Designing a minibinder for a CARD domain-containing protein

The chemical problem at this site was that oily and charged groups lay side by side. A helical stretch of the target presented leucines and a tyrosine among acidic side chains and an arginine, then ran out into a loop. A binder had to cover the nonpolar surface without stranding polar groups away from water. The target was a CARD domain-containing protein from Percomorphaceae fish, and the binder was an 80-residue minibinder.

Target sequence: MAGKPVRSAMMGALQNLTDADLKRFIRELLARKDKPRVPRNKVEGKDYMDVADVVVSTFTEKHAVTVAAEILNSIGCSDEAETLVEETSGQTSQSASTDVEEAGGQTSQSASTDDMHFVDKHRGALIQRVSNIDSILDDLLEKKVINQEAYTKIRLIATPQEKMRALYEGPLKAAKACKDIFYQILQKHEEYLIKELEGKK

Starting binder: SNREARRRRLEAMARQYKRQYHSFRRELAYNKYMLRYYRGMPGYAKERRKYRMFIRIDKKLLRILVEMSAETKRQLRALN

Predicted starting complex, target first:
């Protein structure tokens, strides 16, 4: 996997903007005439994390970097645009359904492929601290880690903590490969929490 | 009393289902908007399939919540 995930890089670029520049970014984003257009109610008055999520979801990972870089350049934030493009090079290739052979990793830096998966090792902390569980469930359904029956059942649970418990006690018990996908989804939606837990052993 | 405690639990459940219903109503509206936004755009068929799927799921969840709320209200009436 080359390059930084698009959503993470987008958050970083928008986080580096001053409040004034973020407002300019939002104004230019809403002023775009090309489809797809960003809904005003999803970005007006929102912080950089919400705006980054909307940009990626609206334009997809395929186009989001190009759109954001264009806007950043137009408002005078060329350094942030360059960093965004540079950090995501290799991620902006849009077709993920290539059958090219996997590149061999020579310098293996896999840290947590021992006896206990990261998501199991930090189960307690994840249950208590994950707040974006509904977005995580959406991605889990899209990636077919959970089916619609499990998704529906969990979405009706009242609290995030009990939603997380239900996820662990049902769908995630079945397969280690699903835990790898769950970890990737957690990195996307709970980047700060995951970085913190990675620094703790 | 046991009867009063059960009444309070049922009332809390009814309030929860109402809150969830309104939340899924907003999600449905958002997903419908996003499906229209991608309407007819080449290269975005995957996104259209995604929002169609979530629209169907939101509608199912709303029906379930209506049924759960109705059952809760029936049980509250039975406590009279």
């Amino acid at each position: 996997m080359a390059g930084k995930p698009v959503r993470s890089a987008m958050m970083g670029a928008l986080q580096n903007l001053t409040d004034a520049d973020l407002k300019r970014f939002i104004r230019e984003l809403l002023a775009r005439k090309d489809k797809p257009r960003v809904p005003r109610n999803k970005v007006e008055g929102k912080d950089y994390m919400d705006v980054a999520d909307v940009v990626v979801s609206t334009f997809t990972e395929k186009h989001a970097v190009t759109v954001a870089a264009e806007i950043l350049n137009s408002i005078g934030c060329s350094d942030e645009a360059e960093t965004l493009v540079e950090e995501t090079s290799g991620q902006t290739s849009q077709s993920a359904s290539t059958d090219v052979e996997e590149a061999g990793g020579q310098t293996s830096q896999s840290a947590s492929t021992d006896d206990m998966h990261f998501v199991d090792k930090h189960r307690g902390a994840l249950i208590q601290r994950v707040s974006n569980i509904d977005s995580i469930l959406d991605d889990l359904l899209e990636k077919k880690v959970i089916n619609q029956e499990a998704y529906t059942k969990i979405r009706l649970i009242a609290t995030p903590q009990e939603k997380m418990r239900a996820l662990y006690e049902g769908p995630l018990k079945a397969a280690k490969a699903c835990k790898d996908i769950f970890y990737q989804i957690l990195q996307k939606h709970e980047e700060y929490l995951i970085k913190e837990l990675e620094g703790k052993k | 009393s046991n009867r009063e405690a059960r009444r309070r639990r049922l009332e809390a459940m009814a309030r929860q289902y109402k809150r969830q219903y309104h939340s899924f109503r907003r999600e449905l509206a958002y997903n419908k908007y996003m499906l229209r936004y991608y309407r007819g755009m080449p290269g975005y068929a995957k996104e259209r399939r995604k929002y169609r799927m979530f629209i169907r799921i939101d509608k199912k969840l709303l029906r379930i919540l209506v049924e759960m709320s109705a059952e809760t209200k029936r049980q509250l009436r039975a406590l009279n």

Every structure, gain, loss and tie described here was computed rather than measured.

At the start, the binder's first helix placed Q16 on target A158, hydrogen-bonded Q20 to the backbone of target L156, and met target R155 with F24 and a salt bridge from E27. Its second helix laid K50, M53, F54, I57, L61 and L65 along the target surface from D138 to L156. A script made each mutant from the template, meaning the best design so far. All changes were in the binder.

Mutant 1. The changes were Y to W at position 37, K to Q at 50 and F to Y at 54. Y37 had no steady contact, K50 lay against target E142, and F54 rested on target D138, L141, E142 and Y151. When these went into the binder, predicted affinity fell sharply. No reliable pose emerged. The added hydroxyl or the lost positive charge may have hurt, but the effects could not be separated.

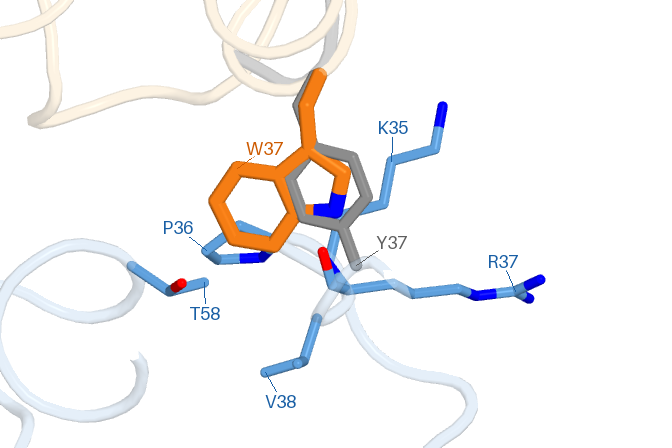
Y to W at 37 is overlaid on the template's pose near target K35, P36, R37 and T58, with the old side chain gray, the new one orange and the target blue. Each close-up shows one of several predicted models, with close polar atoms joined by dashes; a bond that most other predictions lack is treated as absent in the text.

Mutant 2. Y became I at position 33, a first-helix site with no steady hold on the target. The predicted result was essentially no change from the template, which was kept. The pose shifted, and isoleucine found no lasting partner either, suggesting that the ring had contributed little.

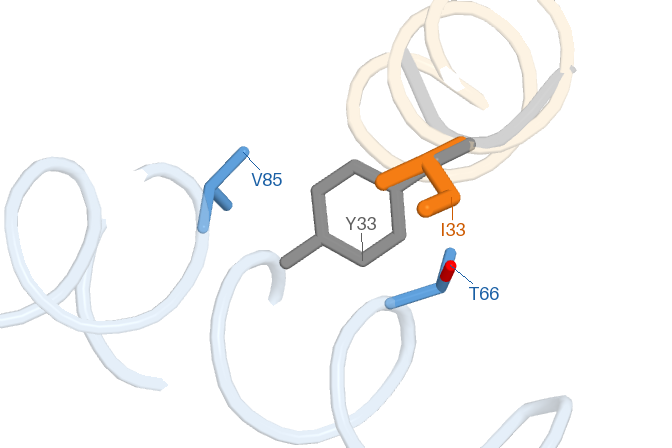
Y to I at 33 is shown in the new pose with target T66 and V85.

Mutant 3. This combined E to T at position 27, M to A at 41 and F to S at 54. E27 had paired with target R155, M41 sat in a loop without steady contact, and F54 covered the patch around target L141. Carrying these changes, the binder was predicted to bind far worse and could not be placed with confidence. Removing a salt bridge and a large ring together plausibly left too little to hold it.

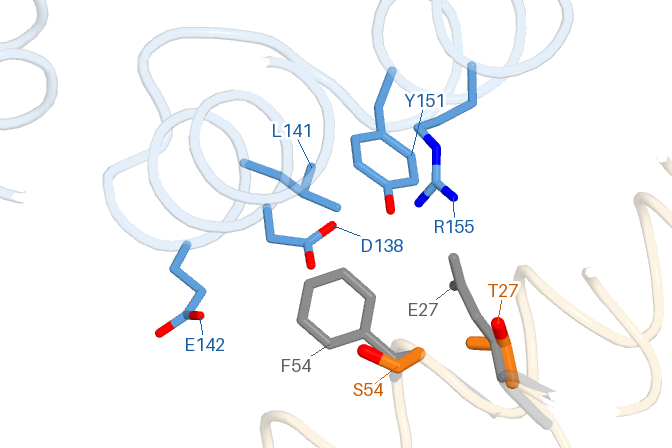
F to S at 54 and E to T at 27 are overlaid on the template's pose with target D138, L141, E142, Y151 and R155.

Mutant 4. The only change was F to H at position 54, whose ring had spanned target D138, L141, E142 and Y151. With histidine there, predicted affinity fell. The binder moved, H54 touched only D138, and binder K50 left target E142. A smaller, more polar ring seemed a poor cover for the leucine and tyrosine.

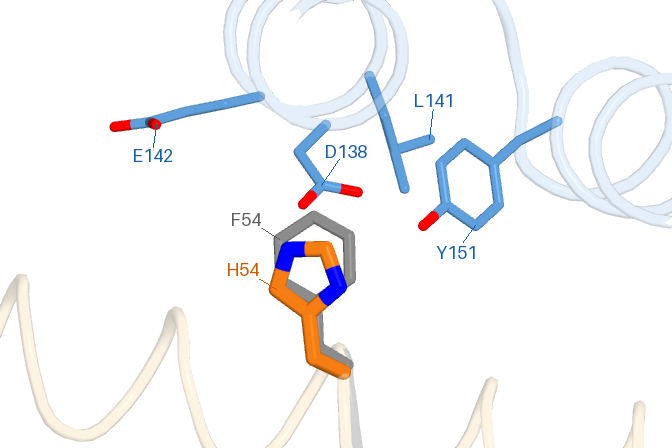
F to H at 54 is shown with target D138, L141, E142 and Y151.

Mutant 5. The changes were E to V at position 27, Y to L at 30 and M to V at 41. Only E27 had a steady partner, target R155. The prediction marked a step back from the template. None of the new side chains engaged the target, and in the shifted pose binder F54 lost target E142. The missing salt bridge was a likely cause, though it was not tested alone.

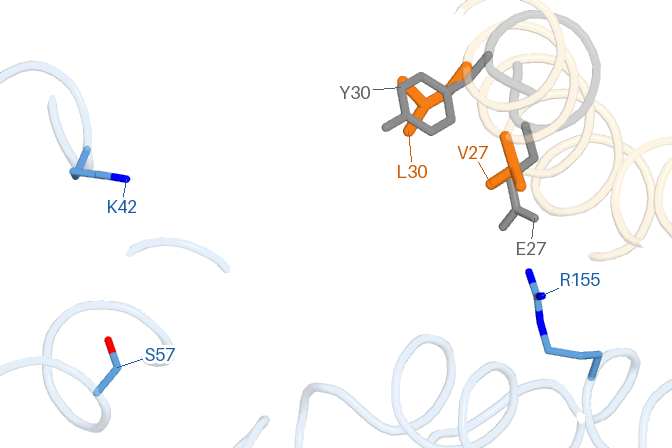
E to V at 27 and Y to L at 30 are shown with target K42, S57 and R155.

Mutant 6. M became Q at position 41, the loop site without a steady partner. Carrying glutamine, the binder was expected to bind much like the template, which stayed in place. Q41 also remained free. The pose moved and binder F54 slipped off target E142, so that particular contact appeared dispensable.

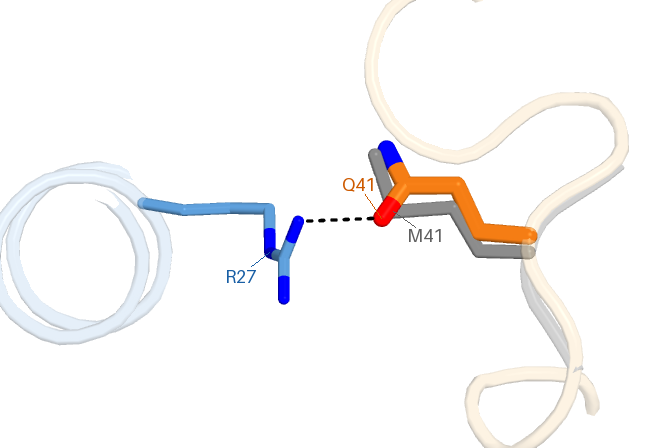
M to Q at 41 is shown in the new pose with target R27.

Mutant 7. Three first-helix changes came together: Q to Y at position 16, Y to M at 30 and M to L at 34. Q16 had leaned on target A158, while the others had no steady contact. Once they were introduced, computed affinity dropped. Y16 kept A158 and hydrogen-bonded to the backbone of target L156 and I157, but the pose shifted and binder Q20 lost its own bond to L156. M30 and L34 stayed unengaged. The tyrosine may have displaced a more useful interaction.

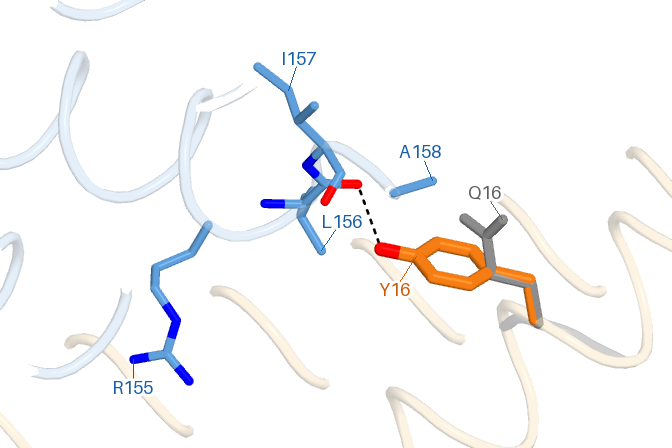
Q to Y at 16 is shown in the new pose with target R155, L156, I157 and A158.

Mutant 8. F became K at position 54, replacing the ring that lay across target D138, L141, E142 and Y151. Against the target, this was a predicted regression. Lysine formed a salt bridge with D138 but gave up the rest of the patch, and binder K50 lost target E142 as the pose moved. An ion pair apparently could not repay the lost nonpolar packing.

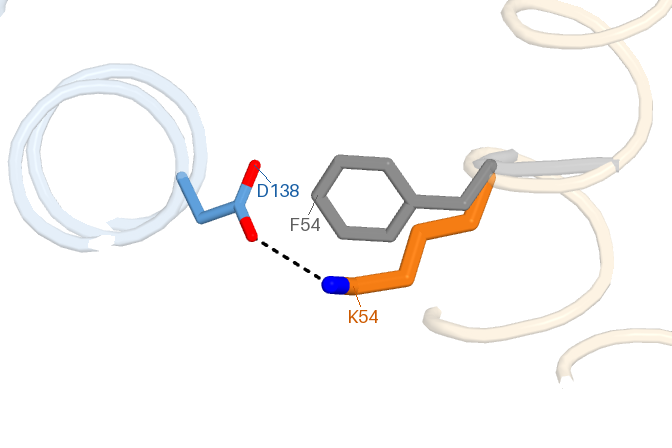
F to K at 54 is shown in the new pose with target D138.

Mutant 9. The changes were Q to L at position 16, M to I at 41 and M to H at 53. Q16 had touched target A158, M41 nothing steadily, and M53 target L141. With all three, the binder was predicted to bind much worse than the template. L16 kept A158, I41 stayed free, and H53 only grazed target L141 and Q148, while the altered pose brought binder Y44 onto target K35. Weaker cover of L141 was one possible explanation.

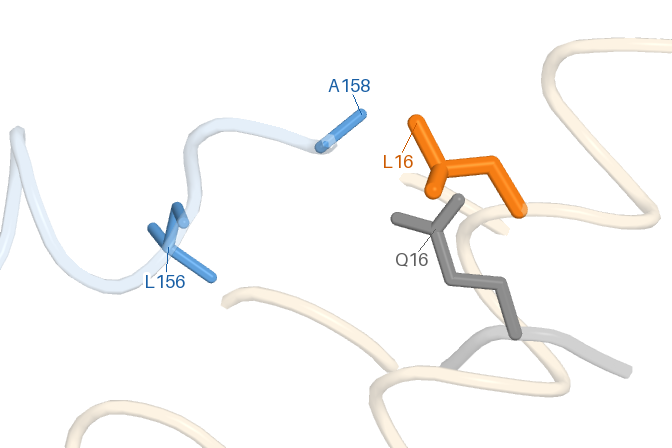
Q to L at 16 is shown with target L156 and A158.

Mutant 10. This joined Y to F at position 37, K to V at 50 and L to K at 65. Y37 had been unengaged, K50 had met target E142, and L65 had packed against target L156. When these were put in, predicted affinity fell steeply, and no dependable pose remained. Placing a charge beside that leucine could have been costly, as could removing one beside the glutamate.

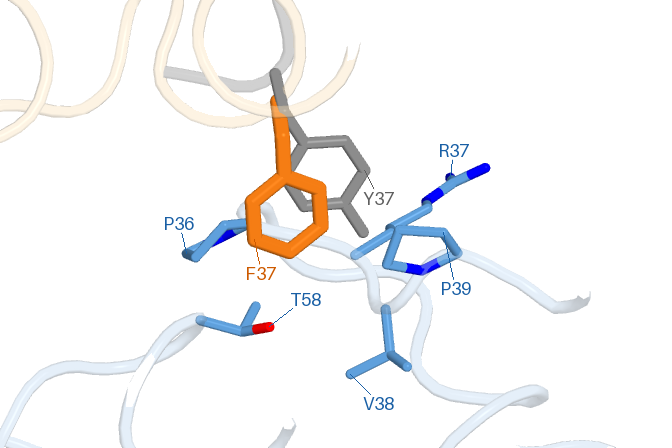
Y to F at 37 is overlaid on the template's pose with target P36, R37, V38, P39 and T58.

Mutant 11. The changes were F to W at position 24, Y to F at 37 and F to I at 54. F24 had rested on target R155, Y37 had no steady partner, and F54 covered the patch around target L141. The prediction was a large regression, with the binder's placement left uncertain. Tryptophan may have crowded the arginine, or branched isoleucine may have failed to replace a flat ring.

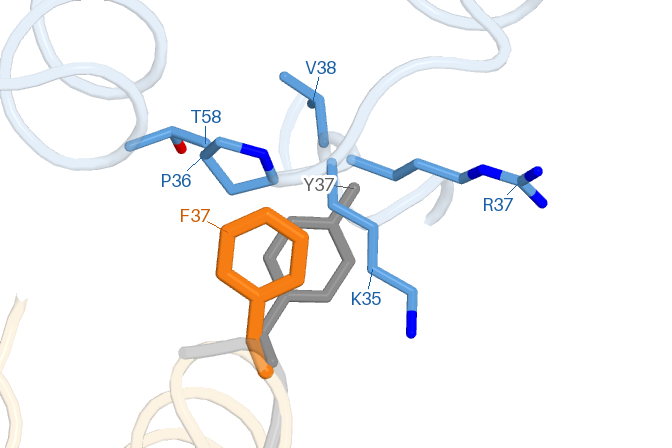
Y to F at 37 is overlaid on the template's pose with target K35, P36, R37, V38 and T58.

Mutant 12. Q became L at position 20, where the amide had hydrogen-bonded to the backbone of target L156. Carrying this one change, the binder was expected to bind far worse. Leucine still touched L156, but the pose shifted and binder F54 lost target E142. Since a leucine side chain cannot hydrogen-bond, the result suggested that the amide had helped fix the binder's position.

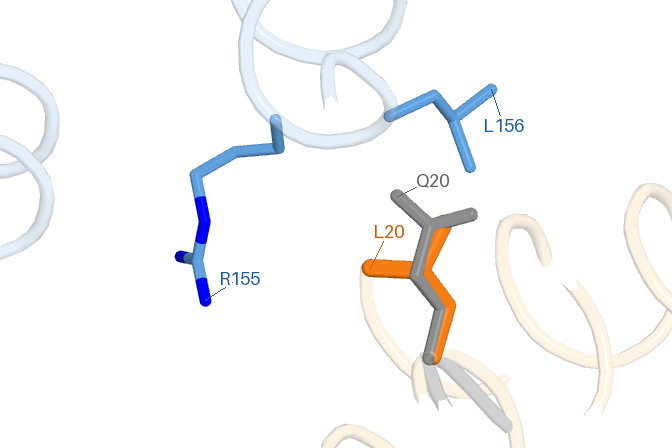
Q to L at 20 is shown in the new pose with target R155 and L156.

Mutant 13. This combined Y to R at position 33, I to L at 57 and L to I at 61. Y33 had no steady contact, I57 lay on target Q148 and Y151, and L61 on target T152 and L156. When these went in, predicted affinity rose, and the mutant became the template with all three changes. The pose adjusted, L57 and I61 kept the same partners, and R33 had no steady one. Different branching may have improved the fit, but the contacts did not reveal which change mattered.

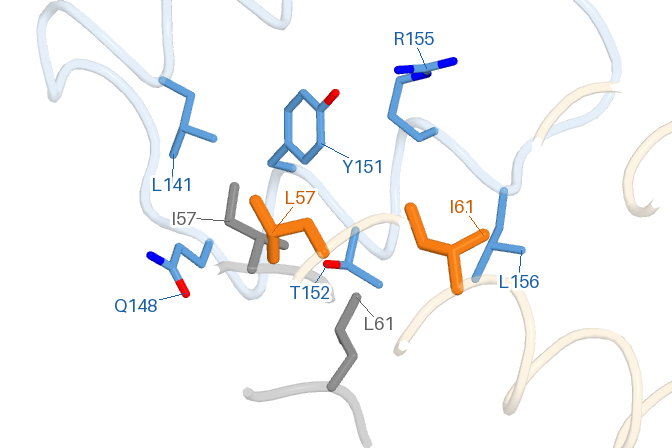
I to L at 57 and L to I at 61 are shown with target L141, Q148, Y151, T152, R155 and L156.

Mutant 14. R became Y at position 56, a second-helix site that had only brushed target Q148. This was predicted to be a major setback from the new template, and no trustworthy pose was found. So light a contact did not explain the loss, although a rigid ring may have fitted this edge poorly.

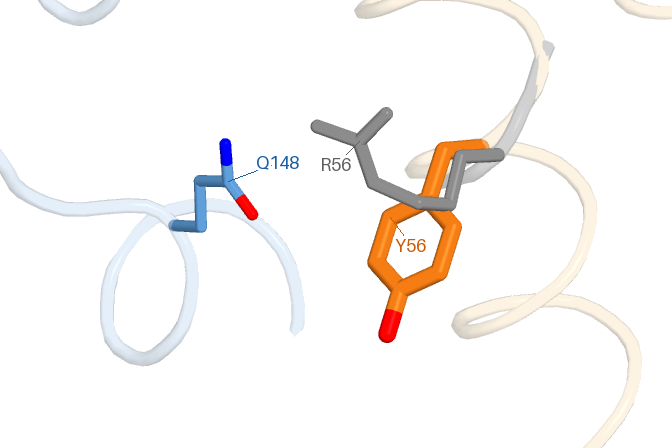
R to Y at 56 is overlaid on the template's pose with target Q148.

Mutant 15. The changes were E to A at position 27, Y to E at 30 and K to E at 60. E27 had paired with target R155, Y30 had no steady partner, and K60 had skimmed target T152. Carrying them, the binder was predicted to bind far worse than the template. None of the replacements held a contact. In the shifted pose, binder K50 gained a salt bridge to target E142 while F54 lost that residue. The new pair apparently could not offset the broken one and the other changes.

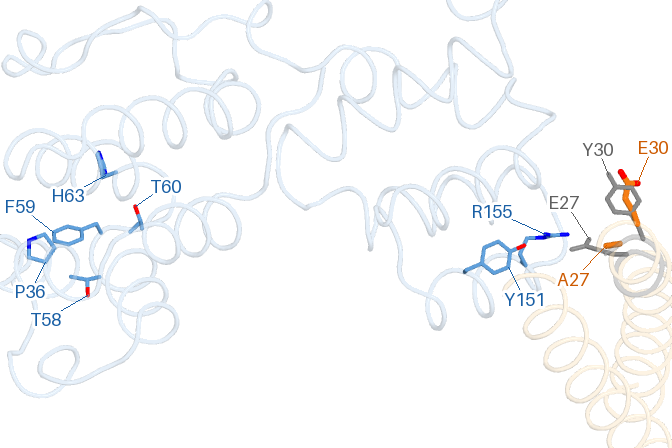
E to A at 27 and Y to E at 30 are shown with target P36, T58, F59, H63, Y151 and R155.

Mutant 16. M became R at position 68, farther along the second helix, where methionine had no steady contact. With arginine in place, computed affinity rose, and this mutant became the template. R68 made only glancing contact with target L156, while binder E27 gained a salt bridge to target K62. Arginine may have suited an exposed rim better, but the contacts did not explain how it acted on a distant pair.

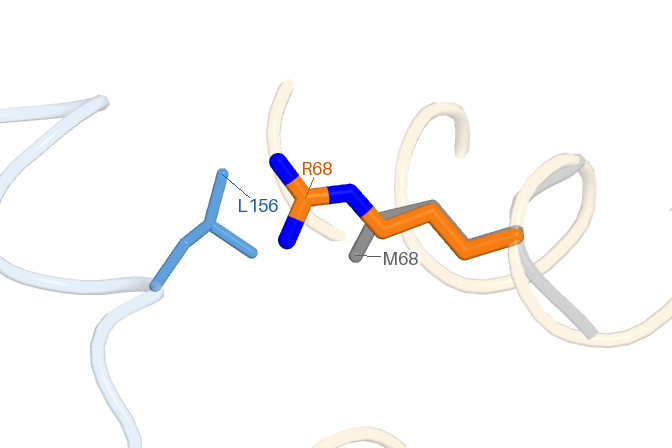
M to R at 68 is shown in the new pose with target L156.

Mutant 17. F became M at position 54, where the ring still covered target D138, L141, E142 and Y151. The prediction was a large regression from the template. Methionine kept only Y151. As the binder moved, its E27 lost target K62, its K50 lost E142, and its Y30 lost a contact it had acquired with H63. Hydrophobicity alone seemed insufficient without the ring's breadth and rigidity.

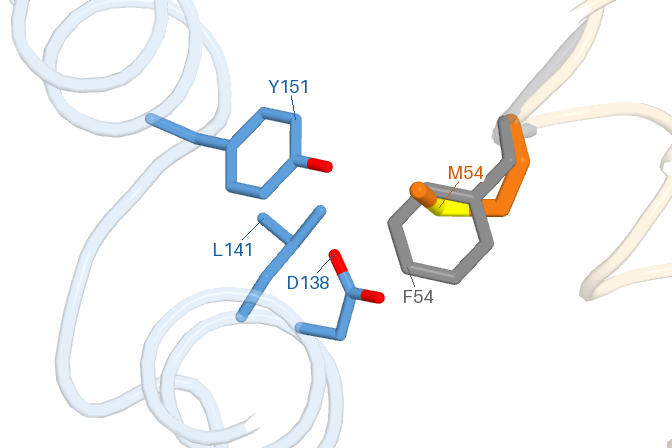
F to M at 54 is shown in the new pose with target D138, L141 and Y151.

The best design was mutant 16, which carried Y to R at 33, I to L at 57, L to I at 61 and M to R at 68. It was predicted to bind far better than the start, through a confidently modelled interface. In that model, binder Y30, R33 and I64 also rested on target H63, P36 and L156, respectively.

Final binder: SNREARRRRLEAMARQYKRQYHSFRRELAYNKRMLRYYRGMPGYAKERRKYRMFIRLDKKILRILVERSAETKRQLRALN

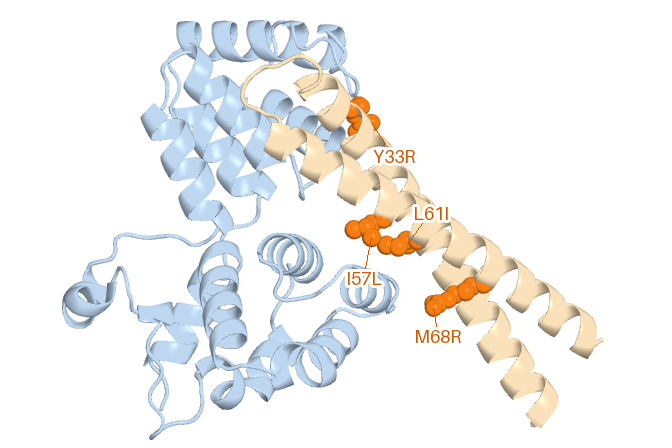
The final complex is shown with the target pale blue, the binder pale orange and the side chains that differ from the start as orange spheres.

For this target, the predictions favored a broad, nonpolar ring at binder position 54, over target L141 and Y151, and an amide at 20 to bond with the backbone of target L156. Single changes supported both. Less directly, they favored an acid at binder 27 for target R155 and K62, and nonpolar side chains at binder 53, 57, 61, 64 and 65 along the surface from target L141 to L156. Binder Q16, F24 and K50 also stayed at the interface, though none was changed alone. Arginine was preferred to the alternative tried at both 56 and 68, while 33 and 41 tolerated substitution.

The predictions argued against replacing binder F54 with a polar, charged or flexible side chain, trading Q20's hydrogen bond for hydrophobic contact, or putting tyrosine at 56. They also cautioned against judging a mutant by a new salt bridge or hydrogen bond without asking what it had given up.